The starting design was a 113-residue nanobody modelled against an M67 family peptidase from a Nitrososphaeria archaeon.

Target sequence: MVLKIKNEDLKKIINHCLESSPEECCGLLIGKKIQHEVIIERVKITKNIYPYDKRVGYVVDPLEYLEAEKEAEKEGLEVVGVYHSHIGSQPSPSMRDLEQAIPGYIYLILSVSYNLTFRAWIIEEEKKTFREEKIEII

Starting design: QVQLQESGGGLVQPGGSLRLSCAASGTTGFVNRVGWYRQAPGKERELVASIIGDIVIVYAESVEGRFTISRDNVKNTLYLQMNSLKPEDTAMYYCRDVYHRSWGQGTQVTVSS

Predicted complex (target, then binder):
């Protein structure tokens, strides 16, 4: 599986996560799946409504999630994934990320630290583990 | 691989109460991001209440203080206690589990004199 994302959309995500630091940010990836590709058509910035320390957790607002689904459906698209940031830690999924994971979604995790890094992940349902996926900037 | 069946809807007078239930059947029960939604005639679906994991409960502003969402993981059942019902609460009510991308068939709630 390959994640295809436009440079302008990736910049939008990066700016959001940098502006939100030292709190984790989150948002939605909207696009479509075609064979072995997940193609991002646009990004929706969402609020992190995690009720505890937002430096170490995130929750996407369910109101914004429903709105994004309805908007995507009207365009013949779907919510295909979530992005979020980790503050000062690796761009690898945590146990909390696994507990929140939705099968078939792409998870784009950005590490906001000295250097900005990011990786894409998909859950392997049967093993309940994440597998890293390739990112192609288009 | 989950099937959702809502029940408990009906006709009720303004100020009345109803308790909706949503039974989950299949290989797994409710997992994460579960909630109640509603759709009135000629309107889009809207969120009523959601439980996200064991950490967040969110209510639509229009129902906060009047409705209570809860779940019973032993029975695999999601509940919506609706108090102080108003005519504007009239809608088809649906339950959902985003993890499974599943919707129920809906149960009608009608609040009318």
């Amino acid at each position: 599986m390959v994640l295809k994302i436009k440079n302008e959309d990736l910049k939008k995500i990066i700016n959001h996560c940098l502006e939100s630091s030292p709190e984790e940010c989150c948002g939605l990836l909207i696009g479509k799946k075609i064979q072995h590709e997940v193609i991002i058509e646009r990004v929706k910035i969402t609020k992190n409504i995690y009720p505890y320390d937002k430096r170490v957790g995130y929750v996407v607002d369910p109101l914004e999630y429903l709105e994004a689904e309805k908007e995507a459906e009207k365009e013949g698209l779907e919510v295909v994934g979530v992005y979020h940031s980790h503050i000062g830690s690796q761009p690898s999924p945590s146990m909390r990320d696994l507990e929140q994971a939705i099968p078939g979604y792409i998870y784009l995790i950005l590490s906001v630290s000295y250097n900005l890094t990011f990786r894409a992940w998909i859950i392997e349902e049967e093993k309940k583990t994440f597998r890293e996926e390739k990112i192609e900037i288009i | 691989q989950v099937q959702l069946q809502e029940s408990g809807g009906g006709l009720v007078q303004p100020g009345g109460s109803l308790r909706l239930s949503c039974a989950a059947s299949g290989t797994t029960g409710f997992v994460n991001r579960v909630g109640w939604y509603r759709q009135a005639p000629g309107k889009e679906r809207e969120l009523v209440a959601s439980i996200i994991g064991d950490i967040v409960i969110v209510y639509a502003e229009s129902v906060e203080g009047r409705f209570t969402i809860s779940r019973d993981n032993v029975k695999n059942t999601l509940y919506l206690q609706m108090n102080s019902l108003k005519p504007e609460d009239t809608a088809m009510y649906y339950c959902r589990d985003v993890y499974h991308r599943s919707w129920g068939q809906g149960t009608q709630v009608t609040v009318s004199s």

Every structure and effect on binding described here came from computation, not experiment. Numbering is sequential along each chain, and residues are the binder's unless assigned to the target.

The nanobody's framework lay across a target helix, with L47 and Y37 covering target P62, L63 and L66. Further along, E44, R45 and the CDR3 residue R96 paired with the helix's charged side chains. CDR2 rested on a largely nonpolar patch around target Y50, P51, Y52 and V59, while CDR1 and CDR3 reached the target stretch from E99 to Y105.

## Variant 1

R33->S/I55->T/V58->L left predicted affinity greatly diminished versus the starting design. R33 had hydrogen-bonded to the backbone of target V60, I55 had lain against target Y50 and Y52, and V58 against target P62. The variant could not be placed reliably, so its contacts offered no explanation.

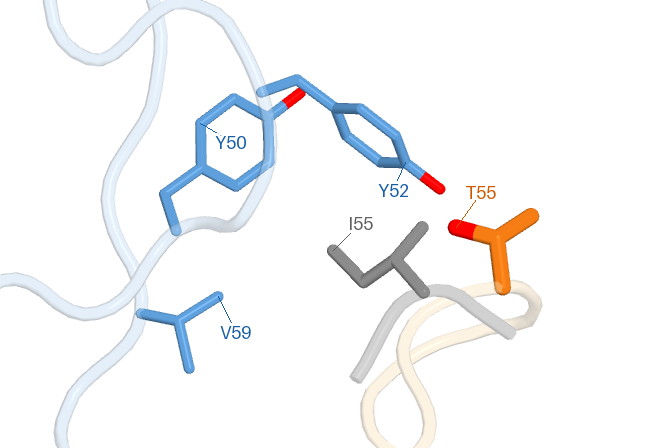
I55->T beside target Y50, Y52 and V59, with the old side chain gray, the new one orange and target residues blue. Throughout, dashed lines are the polar contacts of just the one model drawn; some don't hold up in repeat predictions, and the text doesn't count them.

## Variant 2

The V56->S/R96->P/Y99->F substitutions sharply reduced predicted affinity. No dependable binding mode emerged. Proline cannot reproduce the salt bridge from R96 to target E69, and serine offers less nonpolar surface than V56 had presented to target P51 and V59, so either may have contributed.

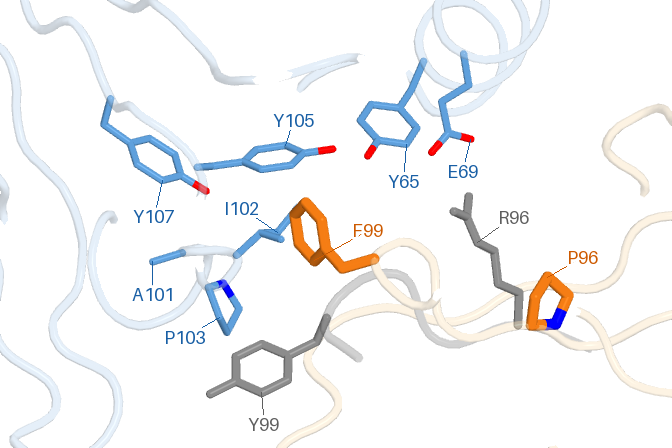
Y99->F and R96->P, laid onto the earlier design's pose, near target Y65, E69 and P103.

## Variant 3

With N32->Y/I55->P/R101->K, the target was expected to be held far more weakly. N32 and R101 had hydrogen-bonded to the target backbone at E99 and P103, respectively. Such bonds depend on side-chain reach, and proline might distort CDR2, but the modelled placement was too uncertain to test either idea.

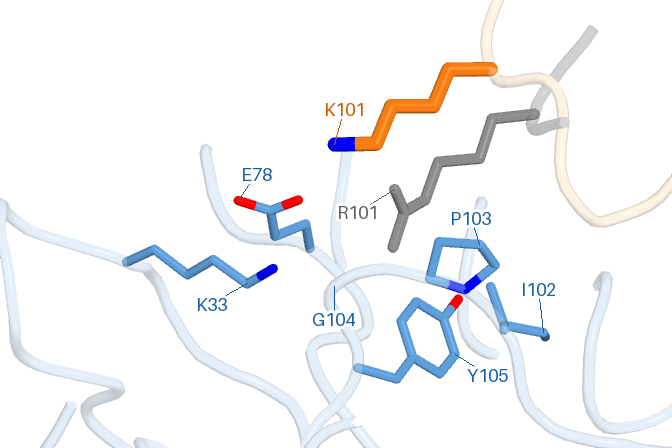
R101->K, laid onto the earlier design's pose, near target K33, P103 and Y105.

## Variant 4

The computed binding outcome for R33->F/V98->I/Y99->K, still compared with the start, was a large loss. F33 traded target V60 for P62, while I98 and K99 kept their predecessors' partners. R101 lost its bond to target P103, suggesting that the CDR3 substitutions had unsettled their loop.

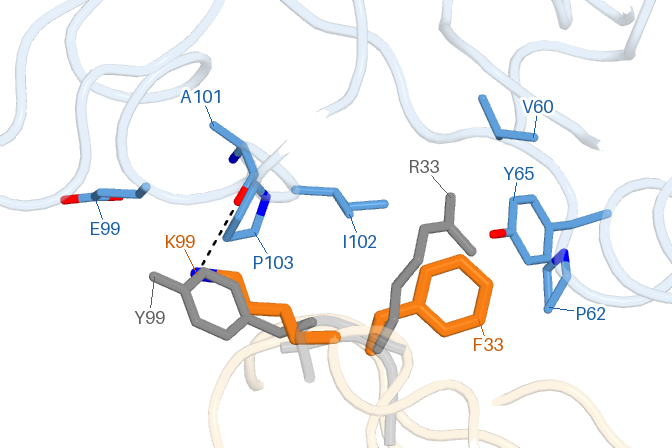
Y99->K and R33->F with target V60, P62 and P103.

## Variant 5

The predicted effect of N32->R/R96->K on binding was a steep reduction. Both substitutions altered polar anchors: N32 on the backbone of target E99, and R96 on target E69. Lysine preserves charge but lacks arginine's forked hydrogen-bonding group. Without a trustworthy model of the complex, neither substitution could be singled out.

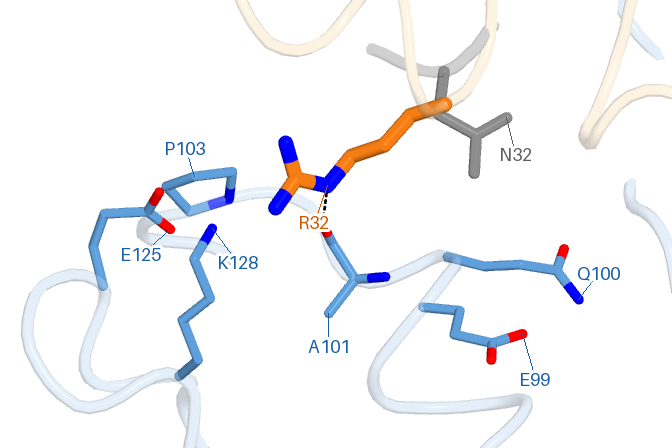
N32->R near target E99, Q100 and K128.

## Variant 6

T28->D/G53->L/Y99->Q improved predicted affinity over the start. Where Y99 had leaned on target P103, Q99 hydrogen-bonded to the backbone of target E99 and A101. L53 added contact with target Q100, which glycine had lacked, while position 28 had no consistent partner before or after. The new bonds and packing plausibly both helped, and all three substitutions were carried forward.

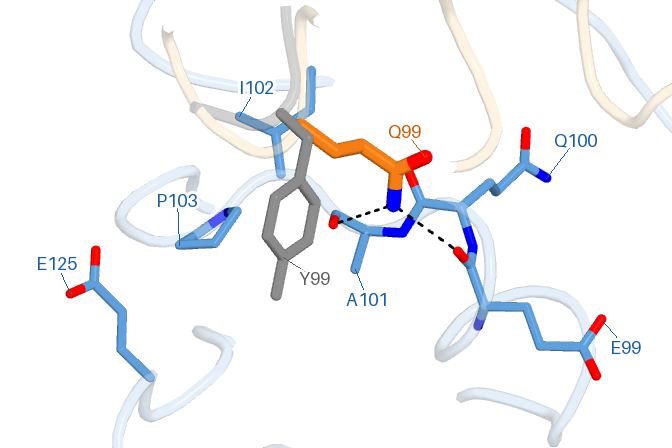
Y99->Q with target E99, Q100, A101 and P103.

## Variant 7

The V31->S/L53->Q substitutions further enhanced predicted affinity. Neither V31 nor S31 engaged the target steadily, and Q53 sat against target Q100 as leucine had. The contacts did not explain the gain, but this became the best design so far.

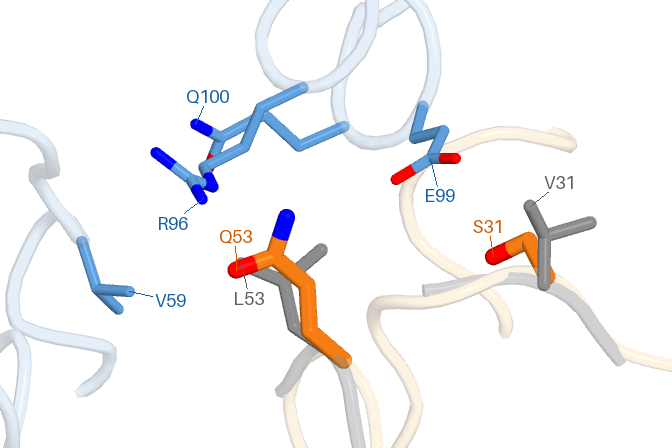
L53->Q and V31->S with target V59, E99 and Q100.

## Variant 8

With R33->W/Q53->N/Q99->Y, the target was expected to be held more weakly than by the best design so far. W33 settled on target P62 and Y65, and N53 hydrogen-bonded to target Q100. However, Y99 exchanged glutamine's backbone bonds for contact with target I102, and N32 lost its bond to target E99. Those losses probably outweighed the additions.

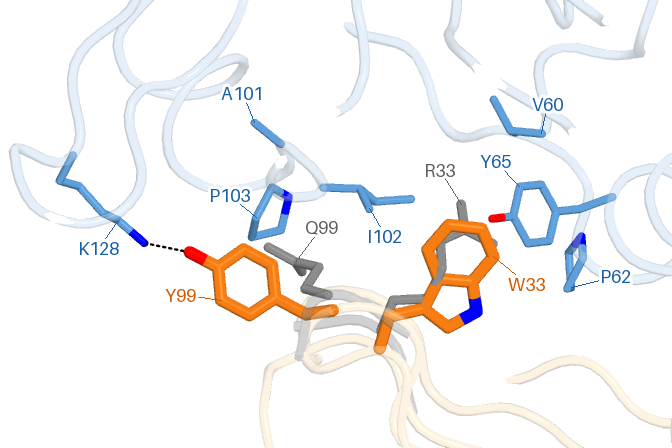
Q99->Y and R33->W with target P62, Y65 and I102.

## Variant 9

The modelled outcome for I52->V/Q99->Y was a heavy loss of binding. V52 still met target V59 and P62. Y99 lay against target A101 and P103 without glutamine's backbone bonds, making it the likelier cause. A new bond from Q53 to target Q100 evidently did not compensate.

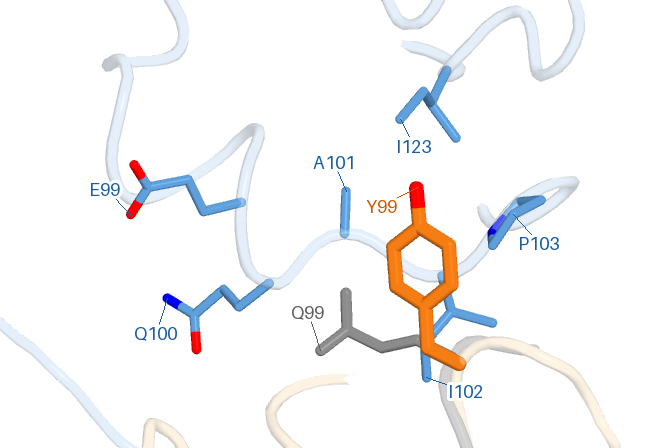
Q99->Y beside target E99, A101 and P103.

## Variant 10

The predicted effect of R33->N/V56->L/R96->H, judged against the best design so far, was a large reduction in binding. Histidine is shorter than arginine and mostly uncharged, so it would probably pair poorly with target E69. The variant's position on the target was too uncertain to confirm this.

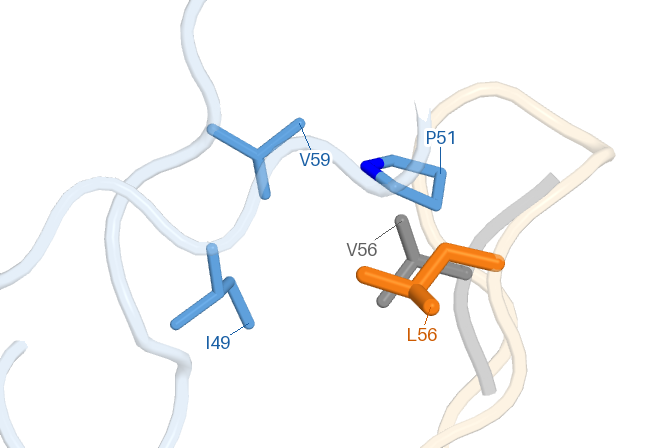
V56->L with target I49, P51 and V59.

## Variant 11

V56->R/Q99->Y left computed affinity much diminished. R56 kept target P51 but lost V59, and Y99 again gave up the backbone bonds. N32, R33 and I55 also lost contacts, suggesting that the bulkier pair disturbed the wider fit.

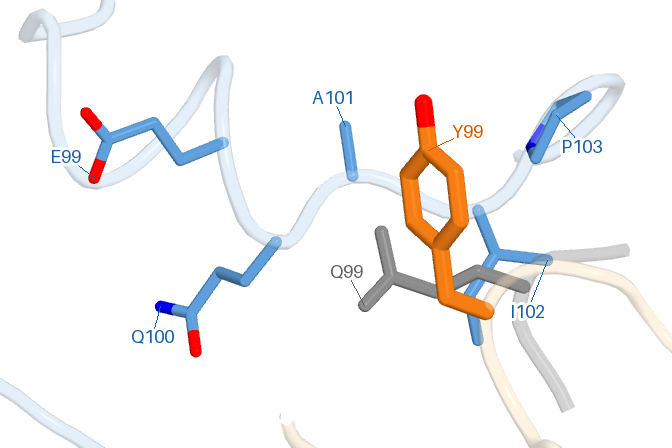
Q99->Y alongside the target stretch from E99 to P103.

## Variant 12

The V98->L/Q99->N/R101->I substitutions greatly reduced predicted affinity. L98 left target Y65 and only grazed I102. N99, one methylene shorter than glutamine, met target P103 without the backbone bonds, and I101 had no lasting partner. CDR3 appeared to lose its grip at all three positions.

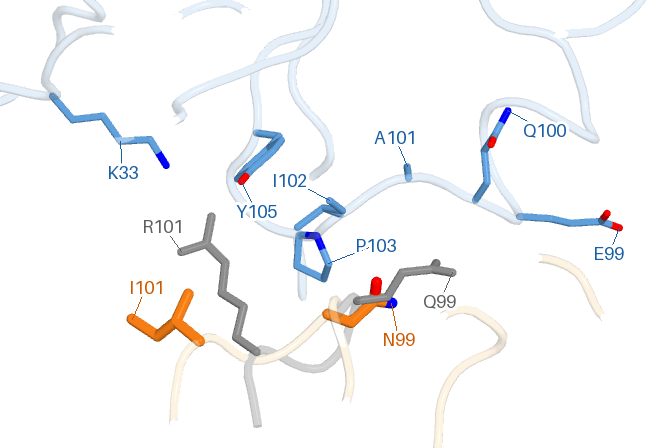
Q99->N and R101->I with target A101, P103 and Y105.

## Variant 13

With D28->E/I55->L/Q99->V, a weaker hold on the target was predicted. In the best design so far, D28 formed a salt bridge with target K128, which E28 lacked here. L55 kept target Y52 but lost Y50 and P51. V99, whose side chain cannot hydrogen-bond, merely brushed target Q100 to P103. Any of these losses could have contributed.

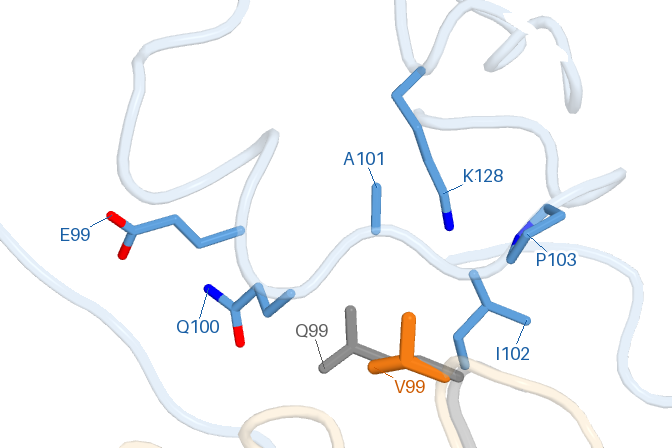
Q99->V with target Q100, A101, I102 and P103.

## Variant 14

The computed binding outcome for I52->V/Q53->N/Q99->T was a loss. V52 kept its partners and N53 bonded to target Q100, but T99 only skimmed the target loop, and N32, R33 and V98 each lost contact. Threonine is polar but was presumably too short to stand in for glutamine.

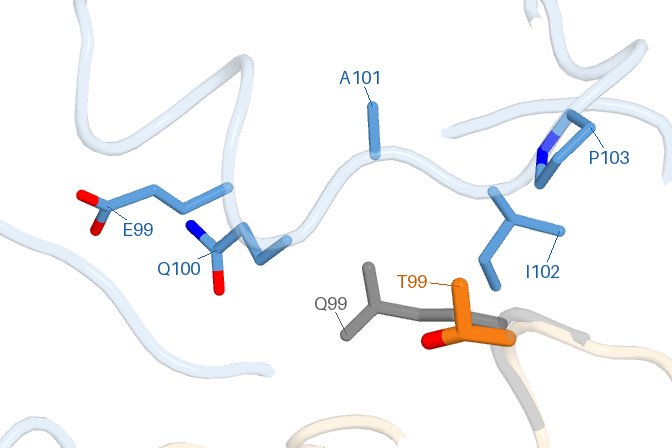
Q99->T with target E99, A101 and I102.

## Variant 15

The predicted effect of D28->T/R33->I/V58->F on binding was a reduction. T28 dropped the salt bridge to target K128, and I33 touched target Q100 instead of bonding to V60. F58 covered target P62 and L63 just as valine had, so its extra bulk seemed to offer nothing in return.

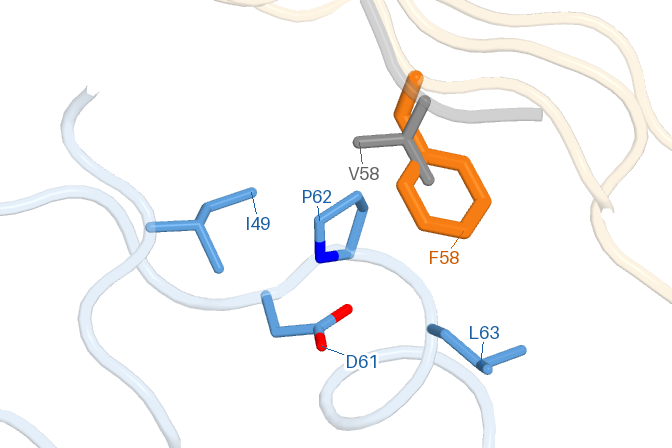
V58->F with target D61, P62 and L63.

## Variant 16

N32->K/V98->M/R101->S left predicted affinity far below that of the best design so far. K32 and S101 gave up the backbone bonds to target E99 and P103, while M98 kept target Y65 but not I102. Loosening the same target stretch at several points was the probable cause.

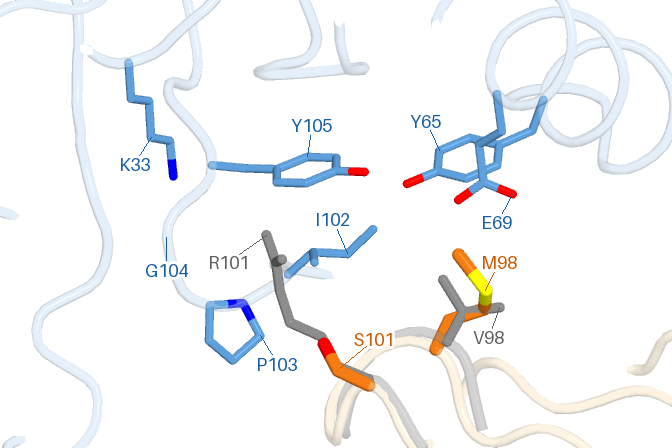
V98->M and R101->S with target Y65, I102, P103 and Y105.

## Variant 17

The D28->E/R33->F substitutions were roughly neutral for predicted affinity and were not carried forward. E28 preserved the salt bridge to target K128 this time. F33 replaced the bond to target V60 with packing against P62 and Y65, apparently an even trade.

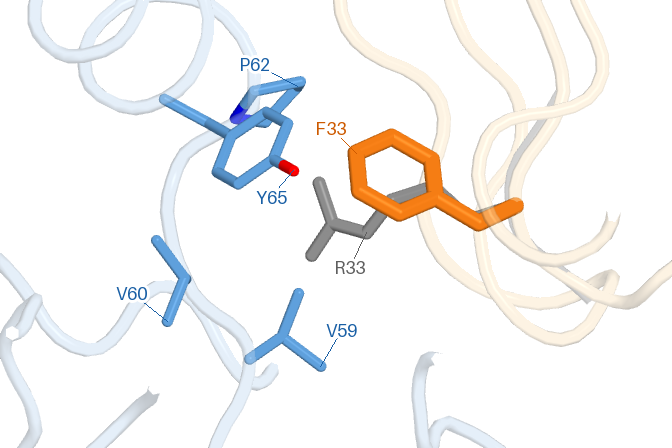
R33->F with target V60, P62 and Y65.

## Variant 18

With R33->W/I52->V/Q53->L, the target was expected to be held more tightly, and all three were kept. W33 gave up the bond to target V60 but spanned P62, Y65 and I102. V52 retained target V59 while releasing P62, and L53 met target E99 as well as Q100. The smaller valine may have made room for tryptophan, though no variant isolated this. Both had appeared earlier only in variants that also removed Q99.

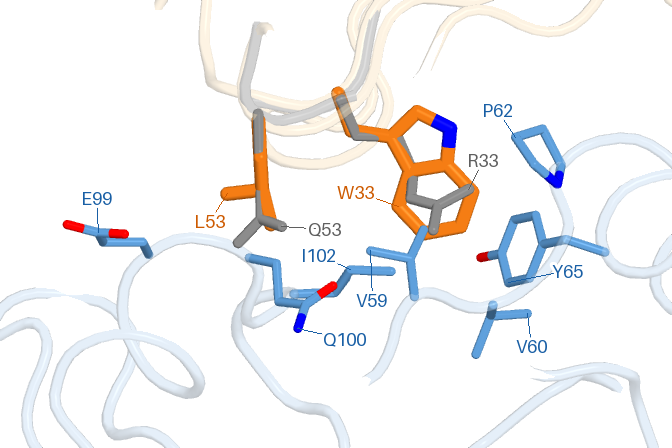
R33->W and Q53->L with target P62, Y65, Q100 and I102.

## The resulting design

Variant 18 was the best overall, with predicted binding far stronger than at the start. It carried T28->D/V31->S/R33->W/I52->V/G53->L/Y99->Q.

Final design: QVQLQESGGGLVQPGGSLRLSCAASGTDGFSNWVGWYRQAPGKERELVASIVLDIVIVYAESVEGRFTISRDNVKNTLYLQMNSLKPEDTAMYYCRDVQHRSWGQGTQVTVSS

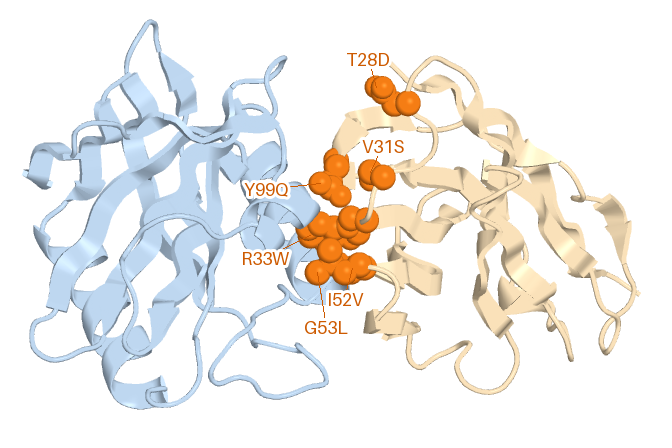
The whole final complex, with the target pale blue, the binder pale orange and side chains that differ from the start as orange spheres.

The predictions favor a binder that hydrogen-bonds to the target backbone from E99 to P103, using N32, Q99 and R101. Glutamine at 99 had the strongest support: every variant that replaced it lost its bonds and fared worse, although other substitutions always came along.

They also favor nonpolar cover for target P62, Y65 and I102, from a large aromatic at 33 and a compact valine at 98. I55, V56 and V58 suited the neighbouring nonpolar surface, while R96 and E44 complemented target E69, K70 and K74. Position 53 accepted leucine or glutamine.

The things to avoid are aromatic or shorter side chains at 99, larger ones at 98, and replacing N32, R96, R101 or the CDR2 residues I55, V56 and V58. All of these went with weaker predicted binding, though none was tested alone.